# Substitutions in a nanobody against HpcH/HpaI aldolase

The starting design was a 119-residue nanobody (VHH) modelled against a largely helical site on HpcH/HpaI aldolase from Alphaproteobacteria.

Target sequence: MSTFNKREEGFENKFAHDEELRFKANARRNKLLGLWAAEKLGLSGDKAEDYAKEVVRADFEEPGHEDVFRKIRGDFDAAGVDQSDHQIRRTMDELLQTAVQQIQTGG

Starting design: EVQLVESGGGVVQPGRSLRLSCAASGFDLFFYIMSWVRQAPGKGLEWIGDIGVYPNPNYNPSLKSLVTISRDDSTNTLYLQMNSLRAEDTAIYYCAKGKYIDDGEIDLWGKGTLVTVSS

The predicted pose of the binder on its target:
């Protein structure tokens, strides 16, 4: 059957599930975050969706939130959007929790 | 308005290759897990594979060596490359859209394109 012992298999399955949830939540959060930032930039429709795509892409290269934060920070600075670093990071955290909740409720 | 249109099907000889296209309109396929599914005559649906925001596609293990899924975000088009075709690959080939960026549960189907592999 499996070459795992049950304790080790159980731990690895839980770890893989937690990592999968984290990756799914990050992907969903990045789309939500991209749409939020697009609104602050005055973008709508197709332009807002294009911006959200850029935000999702920003997170591909390395795990972690700093690439996404730096992208939004830079874009807000260039456009004169008055959002502090704290406001951006708070929104990133809030939307991650939203994404986790949506995934766990099948939504 | 929101639709998927497959093309590139037709009659092809065994051993040949074929590339199918799936044009998406009304939504940006980048944000969704996109799938290829086929149905041979008198058979059920067979999942071929899918591709999402992460670069590596997932494949049905029995087909992995014969197919390649790719997409072109600039043309909003999904592709299926099939190699070394055999008679049992005769089927209607569908592309399909998943519900969310992280959920491949299908909520939109294309009309399909018929591939007939015949000597």
């Amino acid at each position: 059957m499996s070459t795992f012992n049950k304790r080790e298999e159980g731990f690895e399955n839980k770890f893989a599930h937690d990592e999968e949830l984290r990756f799914k939540a990050n992907a969903r959060r990045n789309k939500l975050l991209g749409l939020w930032a697009a609104e602050k930039l005055g973008l709508s429709g197709d332009k807002a969706e294009d911006y959200a795509k850029e935000v999702v892409r920003a997170d591909f290269e390395e795990p972690g939130h700093e690439d996404v934060f730096r992208k939004i920070r830079g874009d807000f600075d260039a456009a004169g959007v008055d959002q502090s670093d704290h406001q951006i990071r708070r929104t990133m955290d809030e939307l991650l929790q939203t994404a986790v909740q949506q995934i766990q409720t099948g939504g | 308005e929101v639709q998927l249109v497959e093309s590139g099907g037709g009659v092809v000889q065994p051993g040949r290759s074929l590339r199918l296209s799936c044009a998406a309109s009304g939504f940006d396929l980048f944000f969704y897990i996109m799938s290829w599914v086929r149905q041979a005559p008198g058979k059920g649906l067979e999942w071929i594979g899918d591709i999402g925001v992460y670069p590596n596609p997932n494949y049905n293990p029995s087909l992995k060596s014969l197919v390649t899924i790719s997409r072109d975000d600039s043309t909003n088009t999904l592709y299926l490359q099939m190699n070394s075709l055999r008679a049992e690959d005769t089927a209607i080939y569908y592309c399909a859209k998943g519900k969310y960026i992280d959920d491949g549960e299908i909520d939109l189907w294309g009309k399909g394109t018929l591939v007939t592999v015949s000597s």

Residues were numbered sequentially along each chain, without an antibody scheme. In CDR1, Phe30 and Phe31 lay against the target helix bearing Lys53, which formed a salt bridge with binder Asp28. Val53 in CDR2 met target Phe60, while Tyr100, Ile101 and Asp102 in CDR3 gathered around target Arg28.

All structures and outcomes here were computed predictions, with no affinity measured. Each round tested binder substitutions against the parent sequence, the best design up to that point.

## Round 1: Phe31 to Trp, Tyr100 to Asp

Phe31 had rested against target Lys31, Glu49, Ala52 and Lys53, and Tyr100 against target Arg28 and Gly107. Replacing them was expected to enhance affinity greatly, and the variant became the parent sequence.

In a shifted pose, Trp31 kept those neighbours and hydrogen-bonded to Glu49, while Asp100 formed a salt bridge with Lys31. Binder Tyr54 gained a hydrogen bond to the backbone of target Val56. The indole NH and the new carboxylate probably suited this charged surface, although their contributions were not separated.

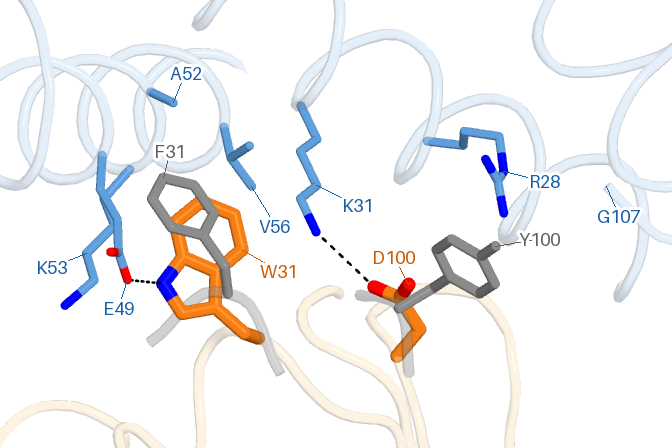
Phe31 to Trp and Tyr100 to Asp (old side chains gray, new orange), with target Arg28, Lys31 and Glu49 in blue. Only one of the repeated predictions is pictured each time, with dashes for its possible hydrogen bonds; only those that persist from model to model count as bonds in the text.

## Round 2: Trp31 to Phe, Tyr54 to Asp

Trp31 had bonded to target Glu49. Tyr54 had touched target Ala27, Val56, Asp59 and Phe60, hydrogen-bonding to Asn30 and the Val56 backbone. A large reduction in affinity was expected, so the parent sequence stayed.

The binder moved and these hydrogen bonds disappeared. Asp54 met target Phe23 and paired with target Lys14, apparently poor compensation.

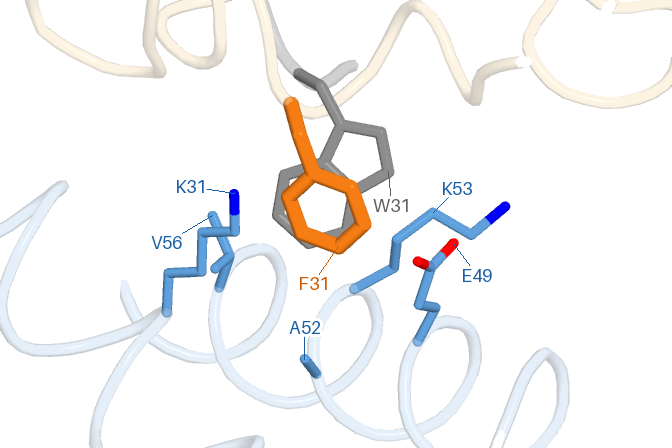
Trp31 to Phe beside target Lys31, Glu49 and Lys53.

## Round 3: Asp103 to Asn, Gly104 to Pro

Neither original CDR3 residue had made lasting contact with the target. The substitutions were expected to enhance affinity, and both were carried forward.

Asn103 still had no steady partner, and Pro104 only grazed target Lys24, so contacts did not explain the gain. Proline may have stiffened the loop.

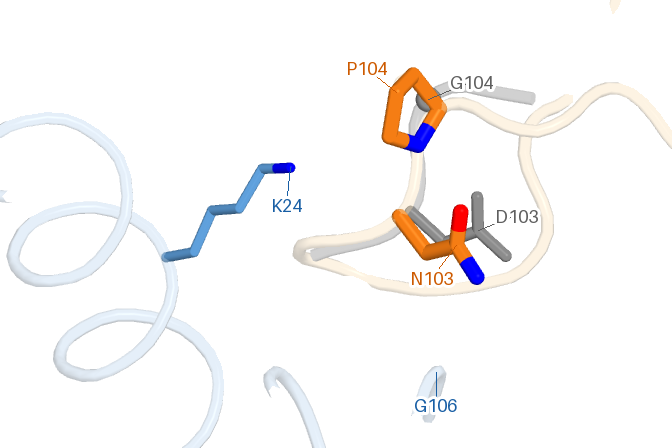
Asp103 to Asn and Gly104 to Pro, with target Lys24 and Gly106.

## Round 4: Val53 to Asp, Asp102 to Arg

Val53 had leaned on target Val56, while Asp102 lay against target Lys24 and Ile103 and formed a salt bridge with Arg28. This pair was expected to reduce affinity sharply and was dropped.

Asp53 only brushed target Ala27. Arg102 bonded to the backbone of target Gly107 but brought positive charge close to Arg28. The pose shifted and binder Tyr54 lost its hydrogen bonds, plausibly through repulsion and lost hydrophobic packing.

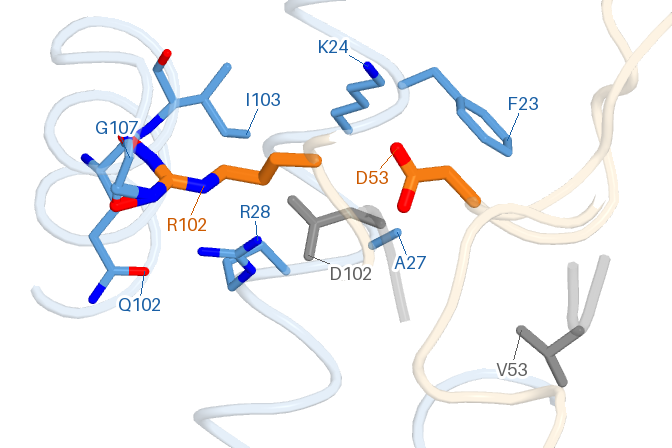
Val53 to Asp and Asp102 to Arg, with target Ala27, Arg28 and Gly107.

## Round 5: Ile101 to Asp, Asp102 to Glu

Ile101 had nestled among target Ala27, Lys31 and Val56, next to the bridge from Asp102 to target Arg28. Predicted affinity fell steeply, and neither substitution was kept.

In the altered pose, Asp101 took over the Arg28 bridge and Glu102 touched only target Lys24. Putting a charge in place of isoleucine probably sacrificed useful nonpolar contact.

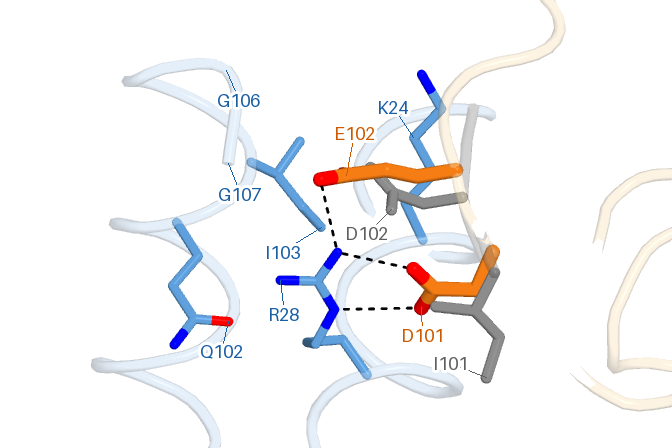
Ile101 to Asp and Asp102 to Glu near target Lys24 and Arg28, with the old binder laid onto the new pose.

## Round 6: Tyr54 to His, Asn103 to Arg

Tyr54 had hydrogen-bonded to target Asn30 and Val56, whereas Asn103 had no regular partner. The variant was expected to reduce affinity and was set aside.

His54 settled on target Phe23 and Phe60 without those bonds, perhaps being too short to make them. Arg103 touched target Gly106 but approached the like charge of target Arg28. As the binder shifted, its Trp31 also lost target Glu49.

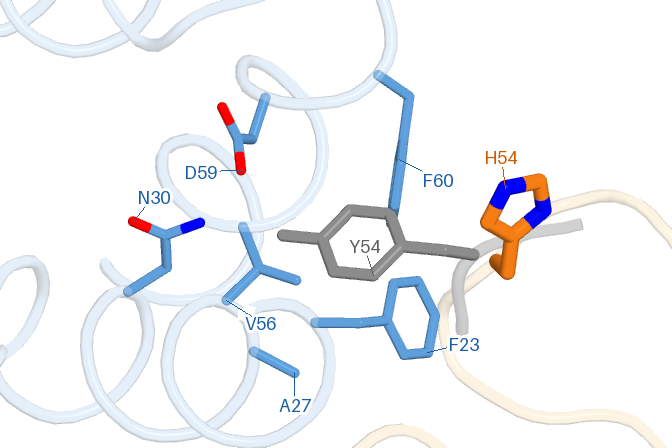
Tyr54 to His among target Phe23, Asn30, Val56 and Phe60.

## Round 7: Asp28 to Glu, Asp100 to Pro

Asp28 had paired with target Lys53 while lying near the like-charged Glu49, and Asp100 had bridged target Arg28 and Lys31. The changes were expected to reduce affinity greatly, leaving the parent sequence in place.

No reliable pose emerged, so new contacts could not be read. Proline removed a charge and may also have distorted CDR3.

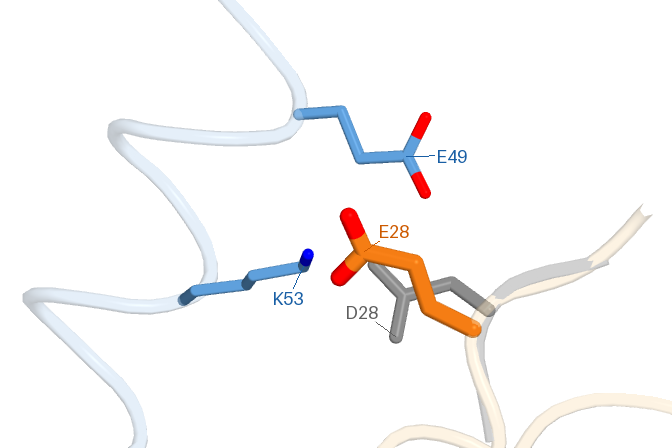
Asp28 to Glu near target Glu49 and Lys53, overlaid on the parent's pose.

## Round 8: Trp31 to Tyr, Asp102 to Glu

Trp31 had supplied the hydrogen bond to target Glu49, and Asp102 a salt bridge to target Arg28. Much lower affinity was predicted, and both substitutions were discarded.

The binder could not be placed with confidence. Both changes preserved chemical class, suggesting that exact shape or reach mattered at one or both positions.

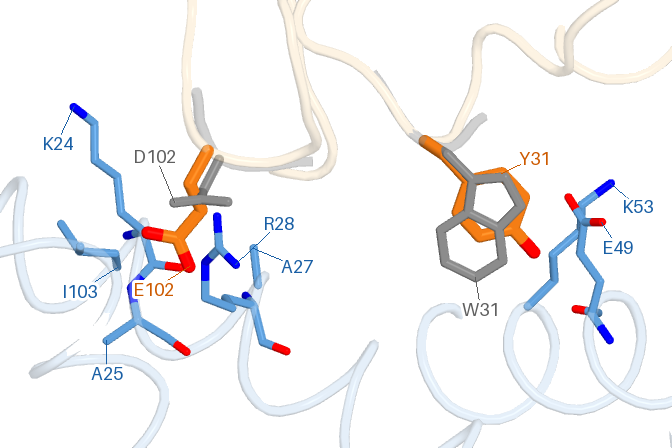
Trp31 to Tyr and Asp102 to Glu, overlaid on the parent's pose, with target Arg28 and Glu49.

## Round 9: Leu29 to Ile, Asp100 to Glu

Leu29 had no consistent target contact, while Asp100 paired with target Arg28 and Lys31. Together the substitutions were expected to enhance affinity, and they entered the parent sequence.

Glu100 kept the Lys31 salt bridge and lay against Arg28, and Ile29 remained without a steady partner. The longer acid may have fitted better, though an indirect effect of Ile29 on CDR1 was also possible.

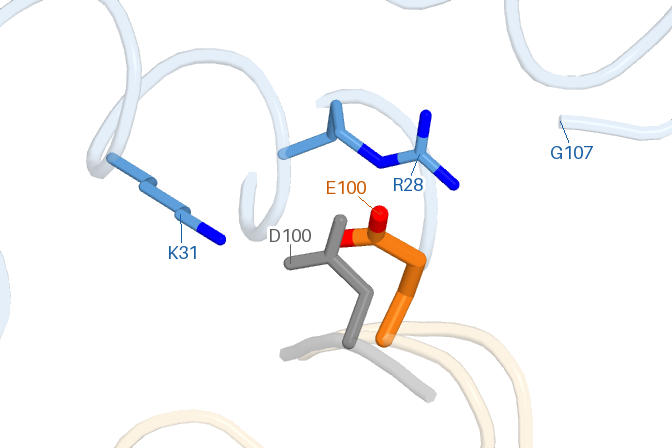
Asp100 to Glu with target Arg28, Lys31 and Gly107.

## Round 10: Phe30 to Met, Glu100 to Lys

Phe30 had covered target Lys53, Val56 and Arg57, and Glu100 had paired with target Lys31. A large loss of affinity was expected, so the pair went no further.

No dependable pose was found. Lysine would probably have been repelled by target Arg28 and Lys31, and any separate cost of losing the phenyl ring remained unknown.

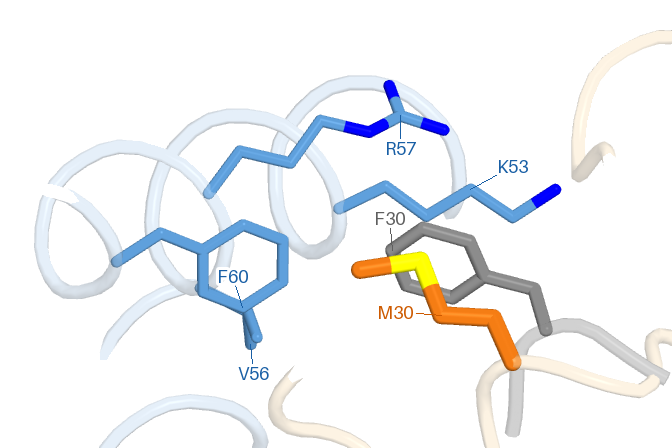
Phe30 to Met beside target Lys53, Val56 and Arg57.

## Round 11: Trp31 to Phe, Ile101 to Tyr

Trp31 had bonded to target Glu49, and Ile101 had sat among target Ala27, Lys31 and Val56. These substitutions were expected to reduce affinity severely and were not retained.

The binder's placement was uncertain. Phenylalanine lacked the indole hydrogen-bond donor, and tyrosine may have been too bulky for the isoleucine site.

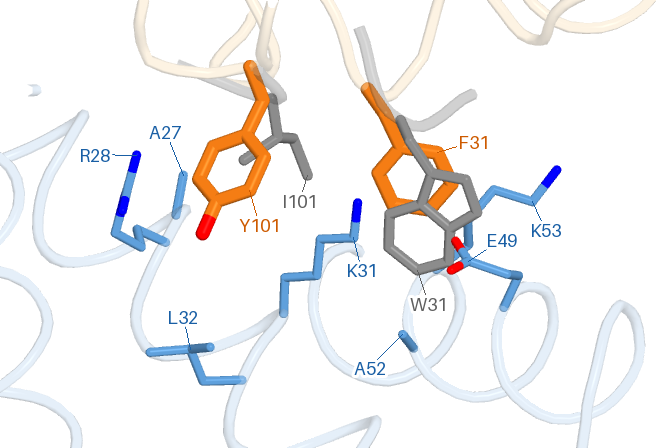
Trp31 to Phe and Ile101 to Tyr, with target Ala27, Lys31 and Glu49.

## Round 12: Tyr54 to Ile, Pro104 to Tyr

Tyr54 had contacted target Phe23, Ala27 and Asp59 besides bonding to Asn30 and Val56. Pro104 had just reached target Thr3. Modelled affinity dropped far below that of the parent sequence, which was kept.

Ile54 rested on target Phe23 and Phe60, Tyr104 met target Arg7, and binder Glu100 lost its salt bridge. The new packing seemingly could not replace the polar interactions.

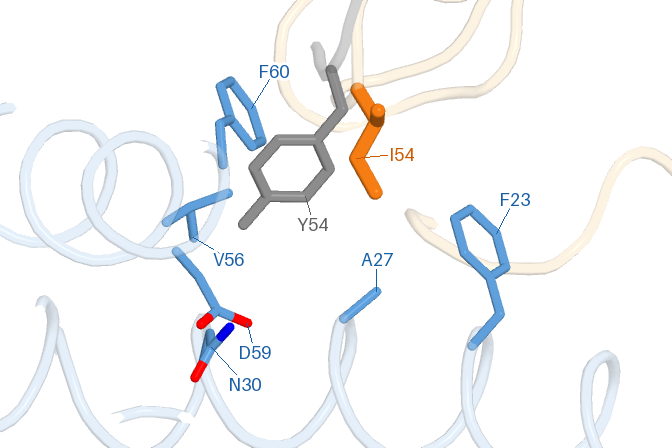
Tyr54 to Ile with target Phe23, Asn30 and Phe60.

## Round 13: Tyr54 to Lys, Glu105 to Gln

Tyr54 had linked target Asn30 and the Val56 backbone, while Glu105 skimmed target Ser2. The pair was expected to reduce affinity and was not adopted.

Lys54 lay on target Phe23 and Phe60, and Gln105 had no stable contact. Although lysine could donate hydrogen bonds, it reproduced neither of tyrosine's, suggesting that the rigid ring helped position the donor.

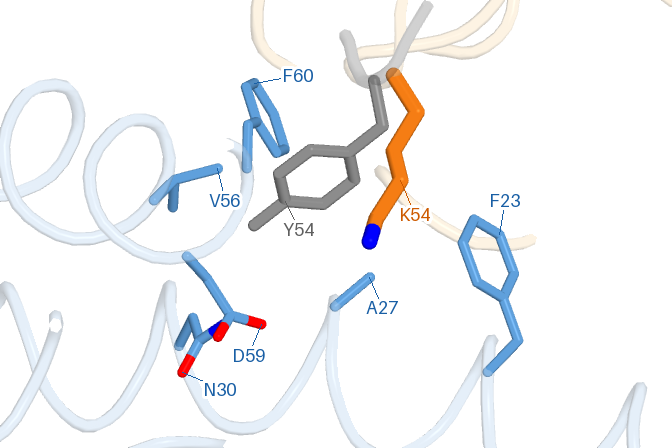
Tyr54 to Lys near target Phe23, Val56 and Phe60.

## Round 14: Phe30 to Tyr, Asp102 to Phe

Phe30 had lain across target Lys53, Val56 and Arg57, and Asp102 had paired with target Arg28. With affinity expected to be greatly reduced, the variant was dropped.

There was no trustworthy pose to inspect. Exchanging a small acid for a bulky ring beside Arg28 was a plausible cause, but the added hydroxyl on Tyr30 could have contributed.

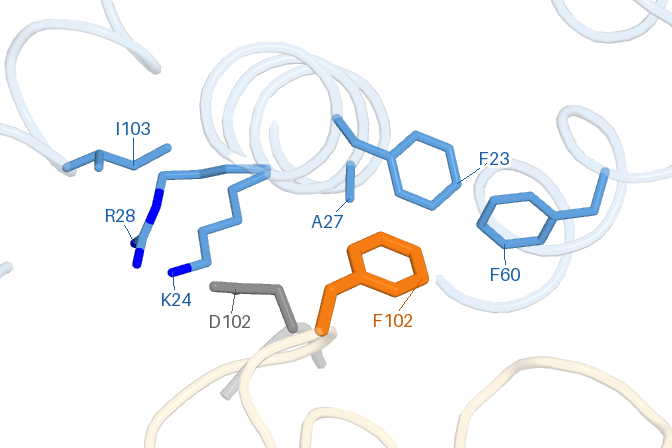
Asp102 to Phe with target Lys24, Arg28 and Ile103.

## Round 15: Asp28 to Thr, Ile101 to Thr

Asp28 had formed a salt bridge with target Lys53, and Ile101 had touched target Ala27, Lys31 and Val56. The threonines were expected to reduce affinity sharply, and the parent sequence stood.

Thr28 traded the bridge for a hydrogen bond to target Glu49, while Thr101 retained only Ala27. The pose moved, and binder Tyr54 lost Val56. A smaller, more polar residue probably underfilled the isoleucine site.

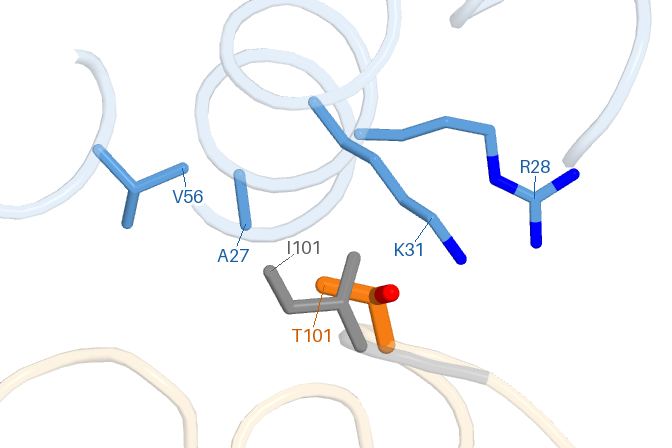
Ile101 to Thr among target Ala27, Lys31 and Val56.

## Round 16: Tyr54 to Asp, Glu100 to Asp

Tyr54 had bonded to target Asn30 and Val56, and Glu100 had engaged target Arg28 and Lys31. Reduced affinity was expected, so neither change was carried forward.

In a shifted pose, Asp54 touched target Phe23 and Phe60, and Asp100 paired with Arg28 alone. The missing tyrosine hydrogen bonds again offered a likely explanation, perhaps compounded by the lost Lys31 bridge.

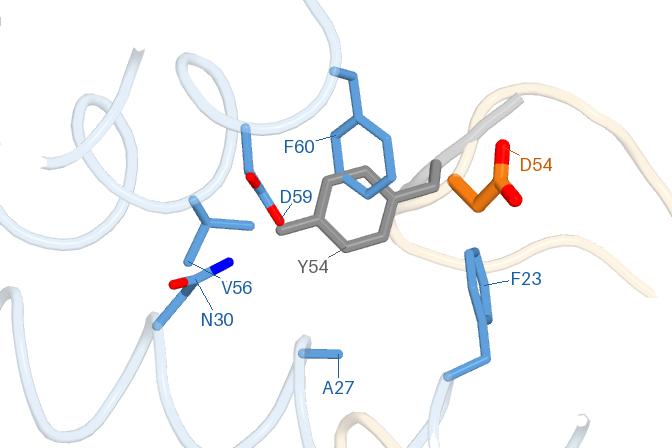
Tyr54 to Asp beside target Phe23, Asn30 and Phe60.

## Round 17: Asp28 to Tyr, Trp31 to Ala

Asp28 had paired with target Lys53, and Trp31 had spanned target Lys31, Glu49, Ala52 and Lys53. This combination was expected to reduce affinity greatly and was discarded.

The pose could not be determined reliably. Removing both the acid and the broad indole probably left CDR1 with too little hold on the target.

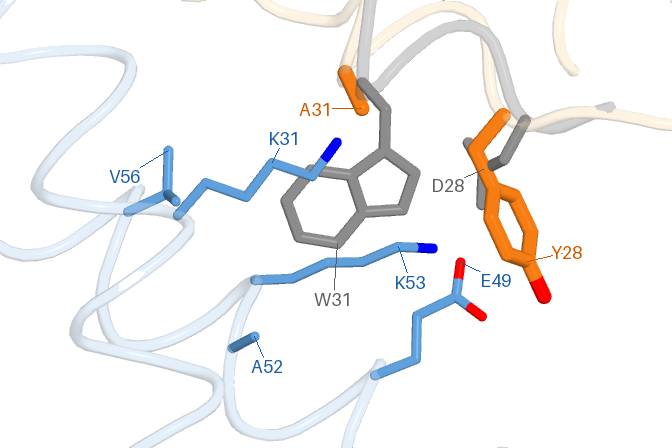
Asp28 to Tyr and Trp31 to Ala, overlaid on the parent's pose, with target Glu49 and Lys53.

## The final design and what the predictions favored

The round 9 variant was the best overall, with predicted affinity far above the start and a confidently modelled interface. It carried Leu29 to Ile, Phe31 to Trp, Tyr100 to Glu, Asp103 to Asn and Gly104 to Pro.

Final sequence: EVQLVESGGGVVQPGRSLRLSCAASGFDIFWYIMSWVRQAPGKGLEWIGDIGVYPNPNYNPSLKSLVTISRDDSTNTLYLQMNSLRAEDTAIYYCAKGKEIDNPEIDLWGKGTLVTVSS

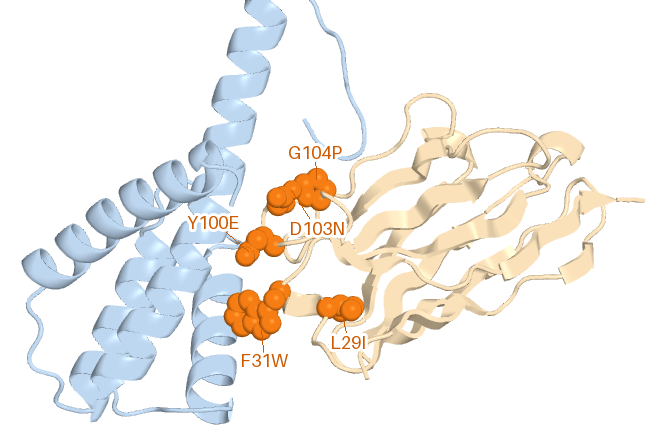
The final complex, with the target pale blue, the binder pale orange and side chains differing from the start as orange spheres.

Because substitutions came in pairs, preferences at single positions remained inferences. In CDR1, the predictions favored Asp28 beside target Lys53, Phe30 across target Val56 and Arg57, and Trp31 for broad packing with a hydrogen bond to target Glu49. In CDR2, they favored nonpolar Val53 alongside Tyr54, whose hydrogen bonds to target Asn30 and Val56 no tested replacement reproduced.

In CDR3, the favored pattern was a branched hydrophobic residue between two acids: Ile101 against target Ala27 and Val56, Glu100 or Asp100 facing target Lys31, and the short Asp102 facing target Arg28. The predictions argued against positive charge near target Arg28 and Lys31, polar or bulky replacements for binder Ile101, and smaller side chains in place of binder Trp31 or Tyr54.